Target, an AAA family ATPase from Bacillota: MQQDPLIVIVGVCASGKTTLGNGLRNLGYRVRTFAQEHSVSRRLWQYLHPDVLVFLECSYETIRKRRRAFWGVERYRRQLNWLEDAREQADLIVRTDGFSPEQLVQYVHRRLAELGIGRQEDGSQAS

Starting design, a 74-residue minibinder: SNELVREIIDLLVEILFDNPNLSKEQRQEIREVIRFLERNIGSFDQETKEFAENYIIVIKGMLQEQDEREAAAQ

The site on the target combined a largely hydrophobic patch (Phe34, Ala35, Leu44, Tyr47, Leu48), a polar region (Arg25, Arg32, Thr33), and His38 with the adjoining loop of Ser39, Val40 and Ser41. The starting binder met it mainly through helix 3, with some contact from helix 1. All structures and outcomes here were computed by prediction, and none was measured in an experiment. Substitutions were made only in the binder, each time in the best design so far, called the working design.

Trial 1 changed glutamate 65 to phenylalanine in helix 3 and gave a large predicted loss. Glu65 had lain against the target's Tyr47 and hydrogen bonded to it. Phenylalanine cannot form that bond, which may have mattered, but the variant could not be placed reliably on the target. The starting sequence remained the working design.

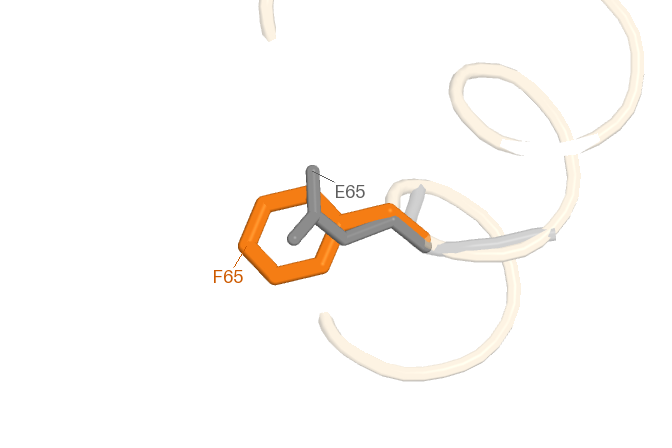
Glutamate 65 (gray) to phenylalanine (orange), with the old binder overlaid on the new pose and no target residue (otherwise blue) near enough to draw. Each close-up shows one of several predicted models, with close polar atoms joined by dashes; the text goes by what most predictions agree on, which may be fewer bonds.

Trial 2, glutamate 14 to lysine in helix 1, raised predicted affinity. Neither side chain held a steady contact with the target, so the contacts did not explain the benefit of reversing this charge. Lys14 was carried forward.

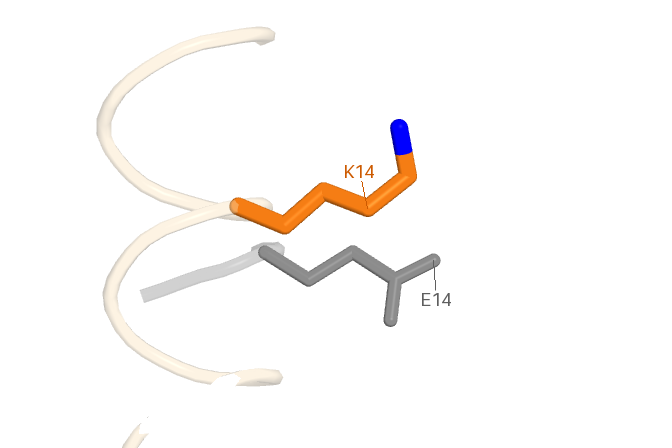
Glutamate 14 to lysine, with no target residue near enough to draw.

In trial 3, asparagine 54 to alanine in helix 3 produced a predicted loss. Asn54 had rested against the target's Arg32 and Phe34, hydrogen bonding to Arg32 and the Thr33 backbone; alanine kept only the Phe34 contact. The binder's Phe51 also left target His38, while its Phe17 reached target Val40. The missing hydrogen bonds may have been costly in this particular sequence, and Asn54 stayed.

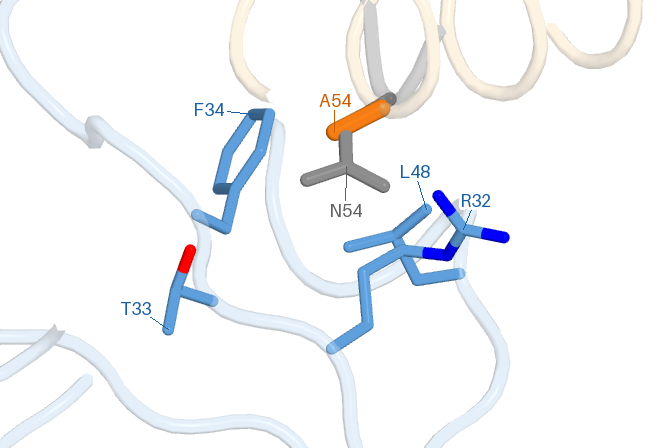
Asparagine 54 to alanine, beside target Arg32, Thr33, Phe34 and Leu48.

Trial 4 combined glutamate 50 to glutamine, glycine 61 to tyrosine and glutamate 65 to tryptophan, all in helix 3. Predicted affinity was far lower. Glu50 had formed a salt bridge with target Arg25 and a hydrogen bond with Thr33, while Gly61 had grazed target Tyr47 and Glu65 had bonded to it. No dependable binding arrangement emerged. Lost charge and crowding near Tyr47 were both plausible causes, and the set was dropped.

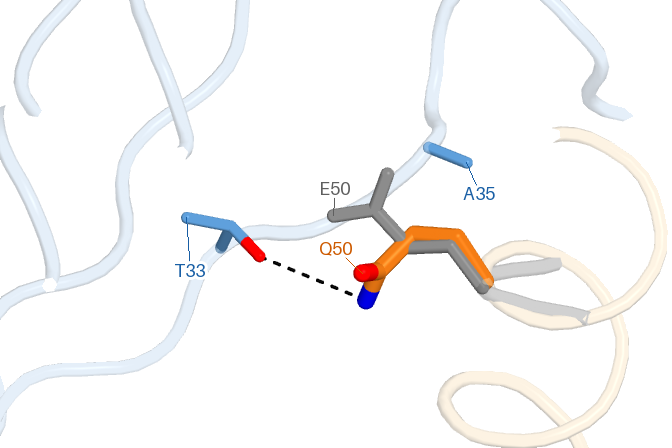
Glutamate 50 to glutamine near target Thr33 and Ala35, with the old binder overlaid on the new pose.

Trial 5 changed glutamate 50 to aspartate, asparagine 54 to threonine, tyrosine 55 to phenylalanine and glutamate 65 to aspartate, for a predicted loss. Along helix 3, the shorter Asp50 only brushed target Arg25, and Thr54 kept a hydrogen bond to target Arg32 but none to Thr33. Phe55, lacking the hydroxyl, lost the bond to the target's Ala35 backbone, along with contact to Leu44. Asp65 preserved the interactions with target Tyr47, but binder Phe51 left target Ala35 and His38. The thinner polar network probably contributed, though no single substitution could be blamed. None was kept.

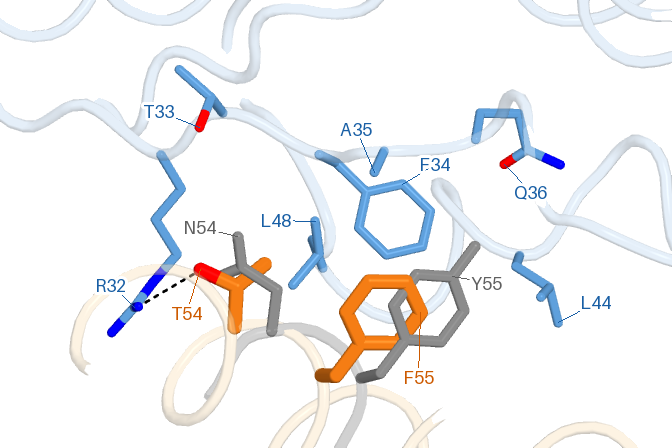
Asparagine 54 to threonine and tyrosine 55 to phenylalanine, with target Arg32 through Gln36, Leu44 and Leu48.

With leucine 11 to glutamate in trial 6, predicted affinity was lower. Neither residue at this helix 1 position engaged the target steadily, although binder Phe51 lost contact with target His38. A charge in place of leucine may have disturbed the binder's own packing. Leu11 was retained.

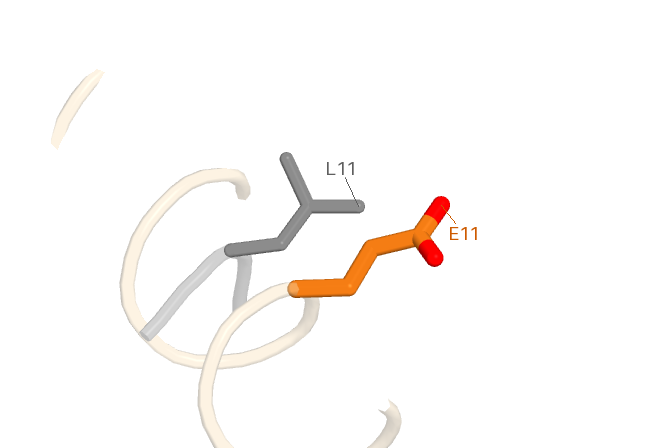
Leucine 11 to glutamate, with no target residue within drawing range.

Trial 7 introduced isoleucine 8 to leucine, aspartate 10 to methionine and glutamate 65 to aspartate, and yielded a predicted gain. In helix 1, position 8 stayed off the interface, while Met10 settled against target His38 and Ser39, where aspartate had only skimmed His38. Asp65 maintained the hydrogen bond to target Tyr47. Binder Phe17 gained target Val40, and binder Phe51 lost His38. Methionine's longer, nonpolar side chain may have helped, but it was not tested alone. All three entered the working design.

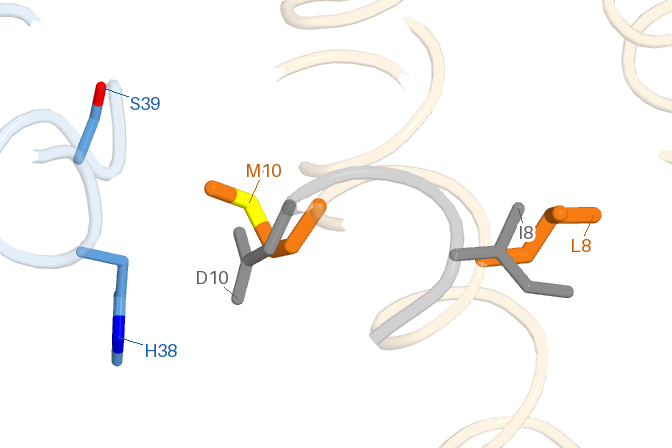
Aspartate 10 to methionine and isoleucine 8 to leucine, with target His38 and Ser39.

Trial 8 made asparagine 54 to tyrosine, isoleucine 57 to phenylalanine and valine 58 to isoleucine in helix 3. The predicted loss was large. Asn54 had supplied hydrogen bonds, Ile57 had met target Leu48, and Val58 had nestled among target Phe34, Leu44, Tyr47 and Leu48. Every replacement was larger, suggesting an overfilled interface, although the variant's placement was too uncertain to confirm this. It was discarded.

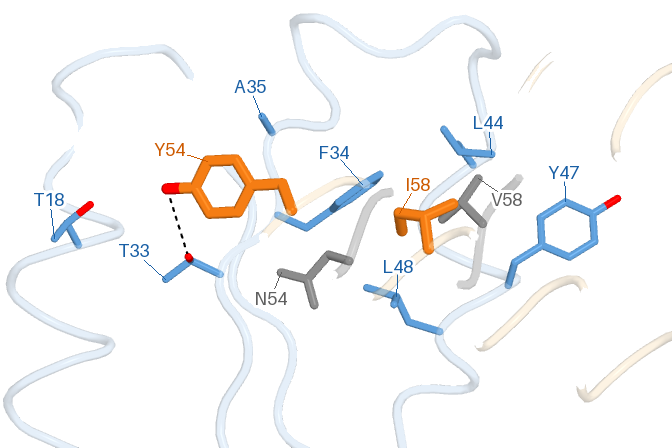
Asparagine 54 to tyrosine and valine 58 to isoleucine, with target residues including Phe34, Leu44, Tyr47 and Leu48.

After glutamate 3 to arginine, phenylalanine 17 to valine and glutamate 29 to arginine in trial 9, predicted affinity was higher. Positions 3 (helix 1) and 29 (helix 2) had no lasting target contact before or after. The smaller Val17 kept target Val40 but gave up Ser41, and the binder's Met10 and Tyr55 lost packing with target His38 and Leu44, respectively. These contacts did not account for the gain; as in trial 2, the binder had become less negative. The set was adopted.

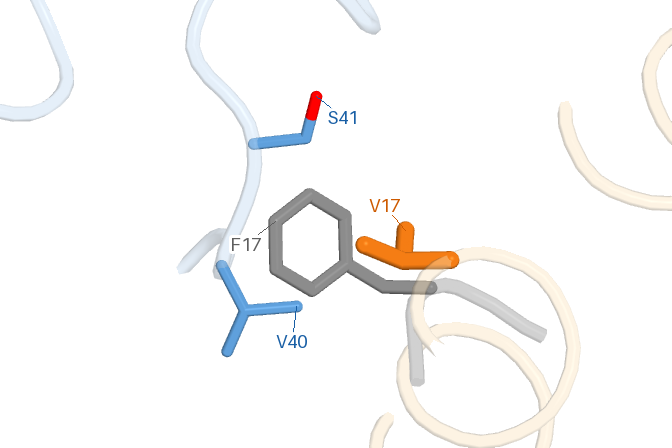
Phenylalanine 17 to valine, beside target Val40 and Ser41.

Trial 10 repeated asparagine 54 to alanine, and predicted affinity was essentially unchanged. Alanine again kept target Phe34 and gave up the bonds to Arg32 and Thr33, while binder Glu50 lost its bond to the Thr33 backbone. The contrast with trial 3 suggested that asparagine's value depended on the surrounding sequence. The working design kept Asn54.

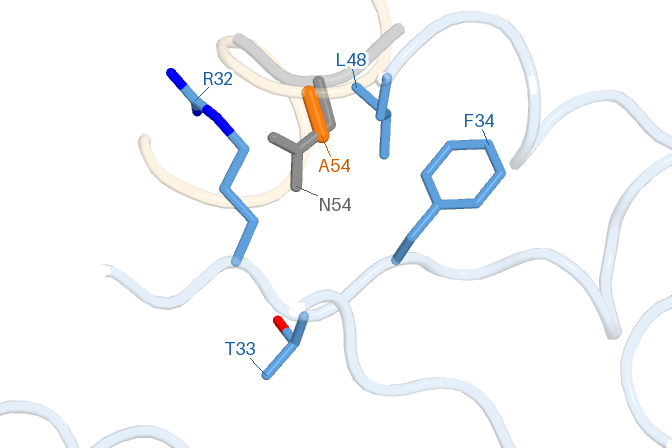
Asparagine 54 to alanine, with target Arg32, Thr33, Phe34 and Leu48.

Trial 11, glutamate 50 to histidine, brought a predicted loss. The salt bridge to target Arg25 and the hydrogen bonds to Thr33 disappeared, and histidine found no steady partner. This isolated substitution suggested that a carboxylate suited the positively charged edge of the site. Glu50 remained.

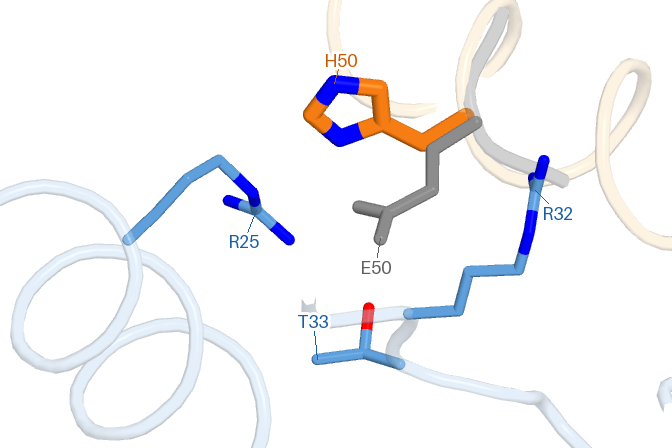
Glutamate 50 to histidine, near target Arg25, Arg32 and Thr33.

Trial 12 joined lysine 14 to alanine, valine 17 to tyrosine, aspartate 18 to tyrosine and isoleucine 41 to methionine. Predicted affinity came out lower. Position 14 still just reached target Val40, and Tyr17 added target Ser41 to its Val40 contact. Binder positions 18 (helix 1) and 41 (helix 2) remained without steady partners. The contacts offered no clear cause, and the set was rejected.

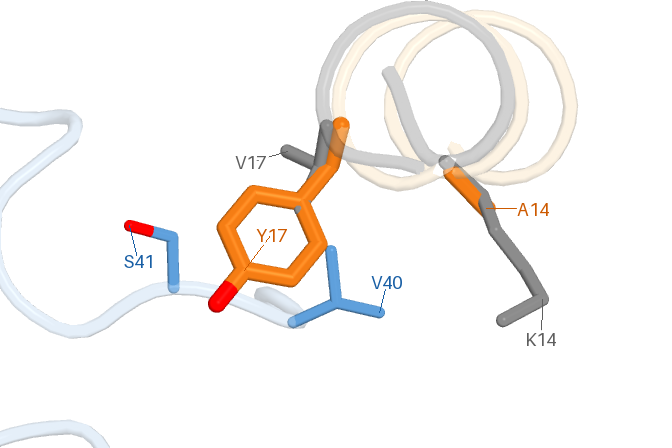
Valine 17 to tyrosine and lysine 14 to alanine, beside target Val40 and Ser41.

In trial 13, methionine 10 to glutamine, lysine 14 to leucine and isoleucine 57 to valine caused a large predicted loss. Gln10 kept a faint contact with target His38 but none with Ser39, Leu14 sat more closely against target Val40, and Val57 still met target Leu48. Binder Glu50 lost its bond to the target's Thr33 backbone. Such modest shifts did not explain the size of the loss. The working design stood.

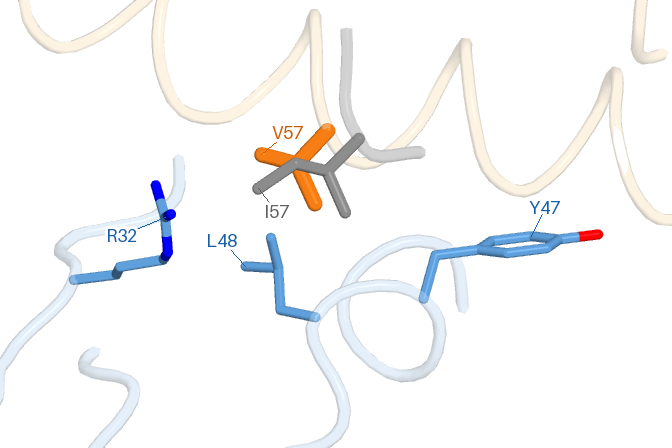
Isoleucine 57 to valine, with target Arg32, Tyr47 and Leu48.

Trial 14 combined valine 5 to threonine, aspartate 18 to phenylalanine, asparagine 54 to alanine and isoleucine 59 to leucine, giving a predicted gain. Phe18 made a hydrophobic contact with target Val40 that aspartate had lacked. Positions 5 (helix 1) and 59 (helix 3) stayed off the interface. Ala54 retained only target Phe34, and binder Glu50 again lost its Thr33 backbone bond. Since Ala54 alone had been neutral in this working design, Phe18 was a plausible but unproven contributor. All four were carried forward.

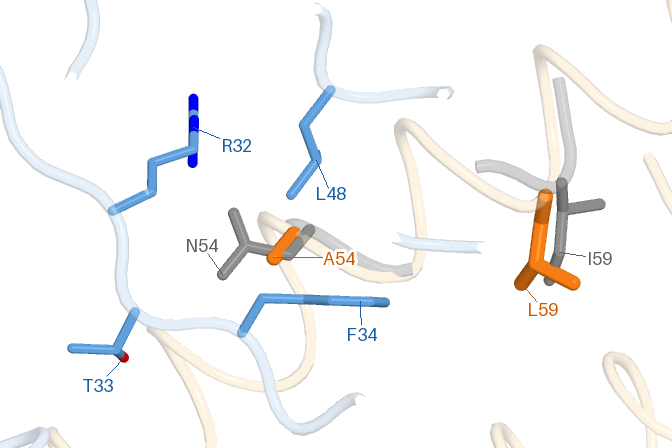
Asparagine 54 to alanine and isoleucine 59 to leucine, with target Arg32, Thr33, Phe34 and Leu48.

Trial 15 changed glutamate 50 to lysine, glycine 61 to phenylalanine and methionine 62 to phenylalanine in helix 3, and predicted affinity was much lower. Glu50 had paired with target Arg25, Gly61 had lain just beside target Tyr47, and Met62 had covered target Leu44 and Tyr47. With no trustworthy model of the new complex, charge repulsion and aromatic crowding remained inferences. Nothing was kept.

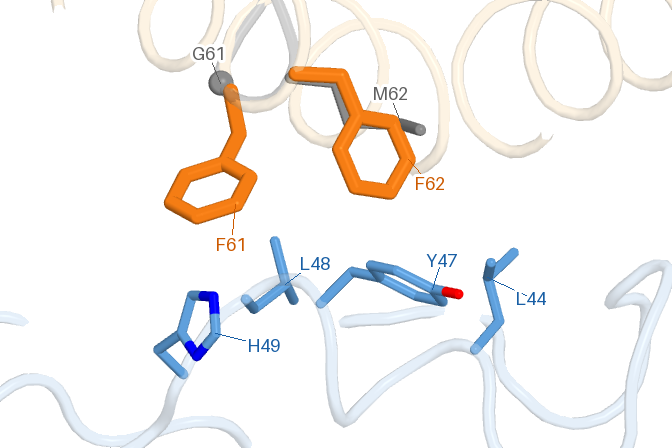
Methionine 62 and glycine 61 to phenylalanine near target Leu44, Tyr47, Leu48 and His49, with the old binder overlaid on the new pose.

Trial 16, phenylalanine 18 to tyrosine, glutamine 46 to proline and alanine 54 to asparagine, left predicted affinity about level. Tyr18 preserved the contact with target Val40, and position 46 in helix 3 had no steady partner either way. Asn54 restored its bonds to target Arg32 and Thr33, and binder Glu50 regained Thr33, but binder Val58 lost target Leu48. The added hydrogen bonds brought no net benefit in this combination, which was not adopted.

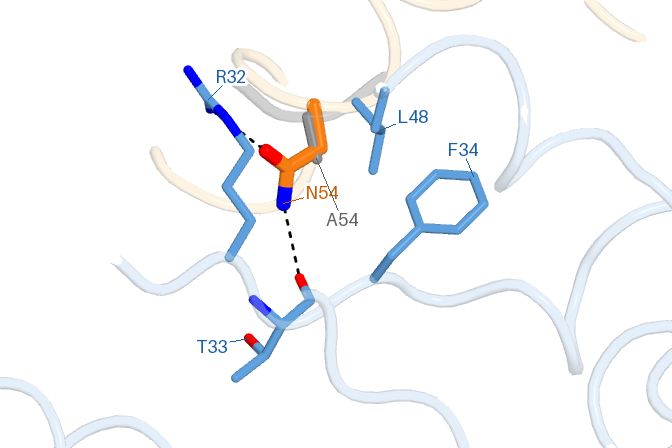
Alanine 54 to asparagine, beside target Arg32, Thr33, Phe34 and Leu48.

The best design came from trial 14, with a confidently modelled interface and far higher predicted affinity than the start: SNRLTRELIMLLVKILVFNPNLSKEQRQRIREVIRFLERNIGSFDQETKEFAEAYIIVLKGMLQDQDEREAAAQ

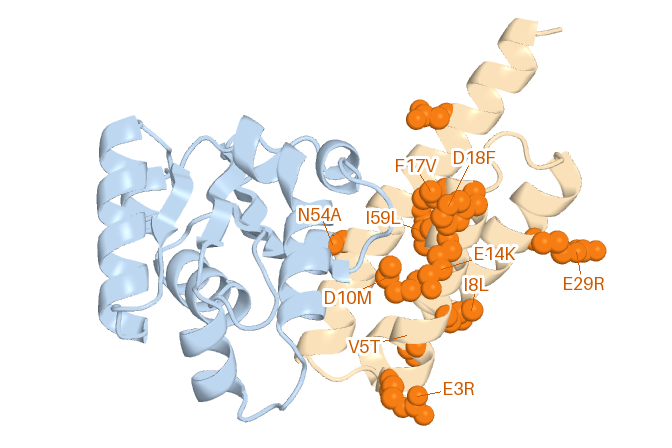
The final complex, with the target pale blue, the binder pale orange and side chains differing from the start as orange spheres.

Overall, the predictions favored a binder whose helix 3 covered the target's hydrophobic patch with aromatic Phe51 and Tyr55 and nonpolar Ile57, Val58 and Met62, with Tyr55 also hydrogen bonding to the target's Ala35 backbone. Acidic residues flanked this face: glutamate at 50 to reach target Arg25, and aspartate or glutamate at 65 to bond with target Tyr47. Position 54 accepted asparagine or, depending on context, alanine. On helix 1, the favored arrangement gathered Lys14, Val17 and Phe18 around target Val40. Every gain also made the binder less negative while preserving the acids at 50 and 65.

The predictions disfavored replacing Glu50, putting an aromatic residue at 65 and introducing glutamate at 11. They also argued against added bulk at 54, 57, 58, 61 and 62, although that evidence came only from combined substitutions.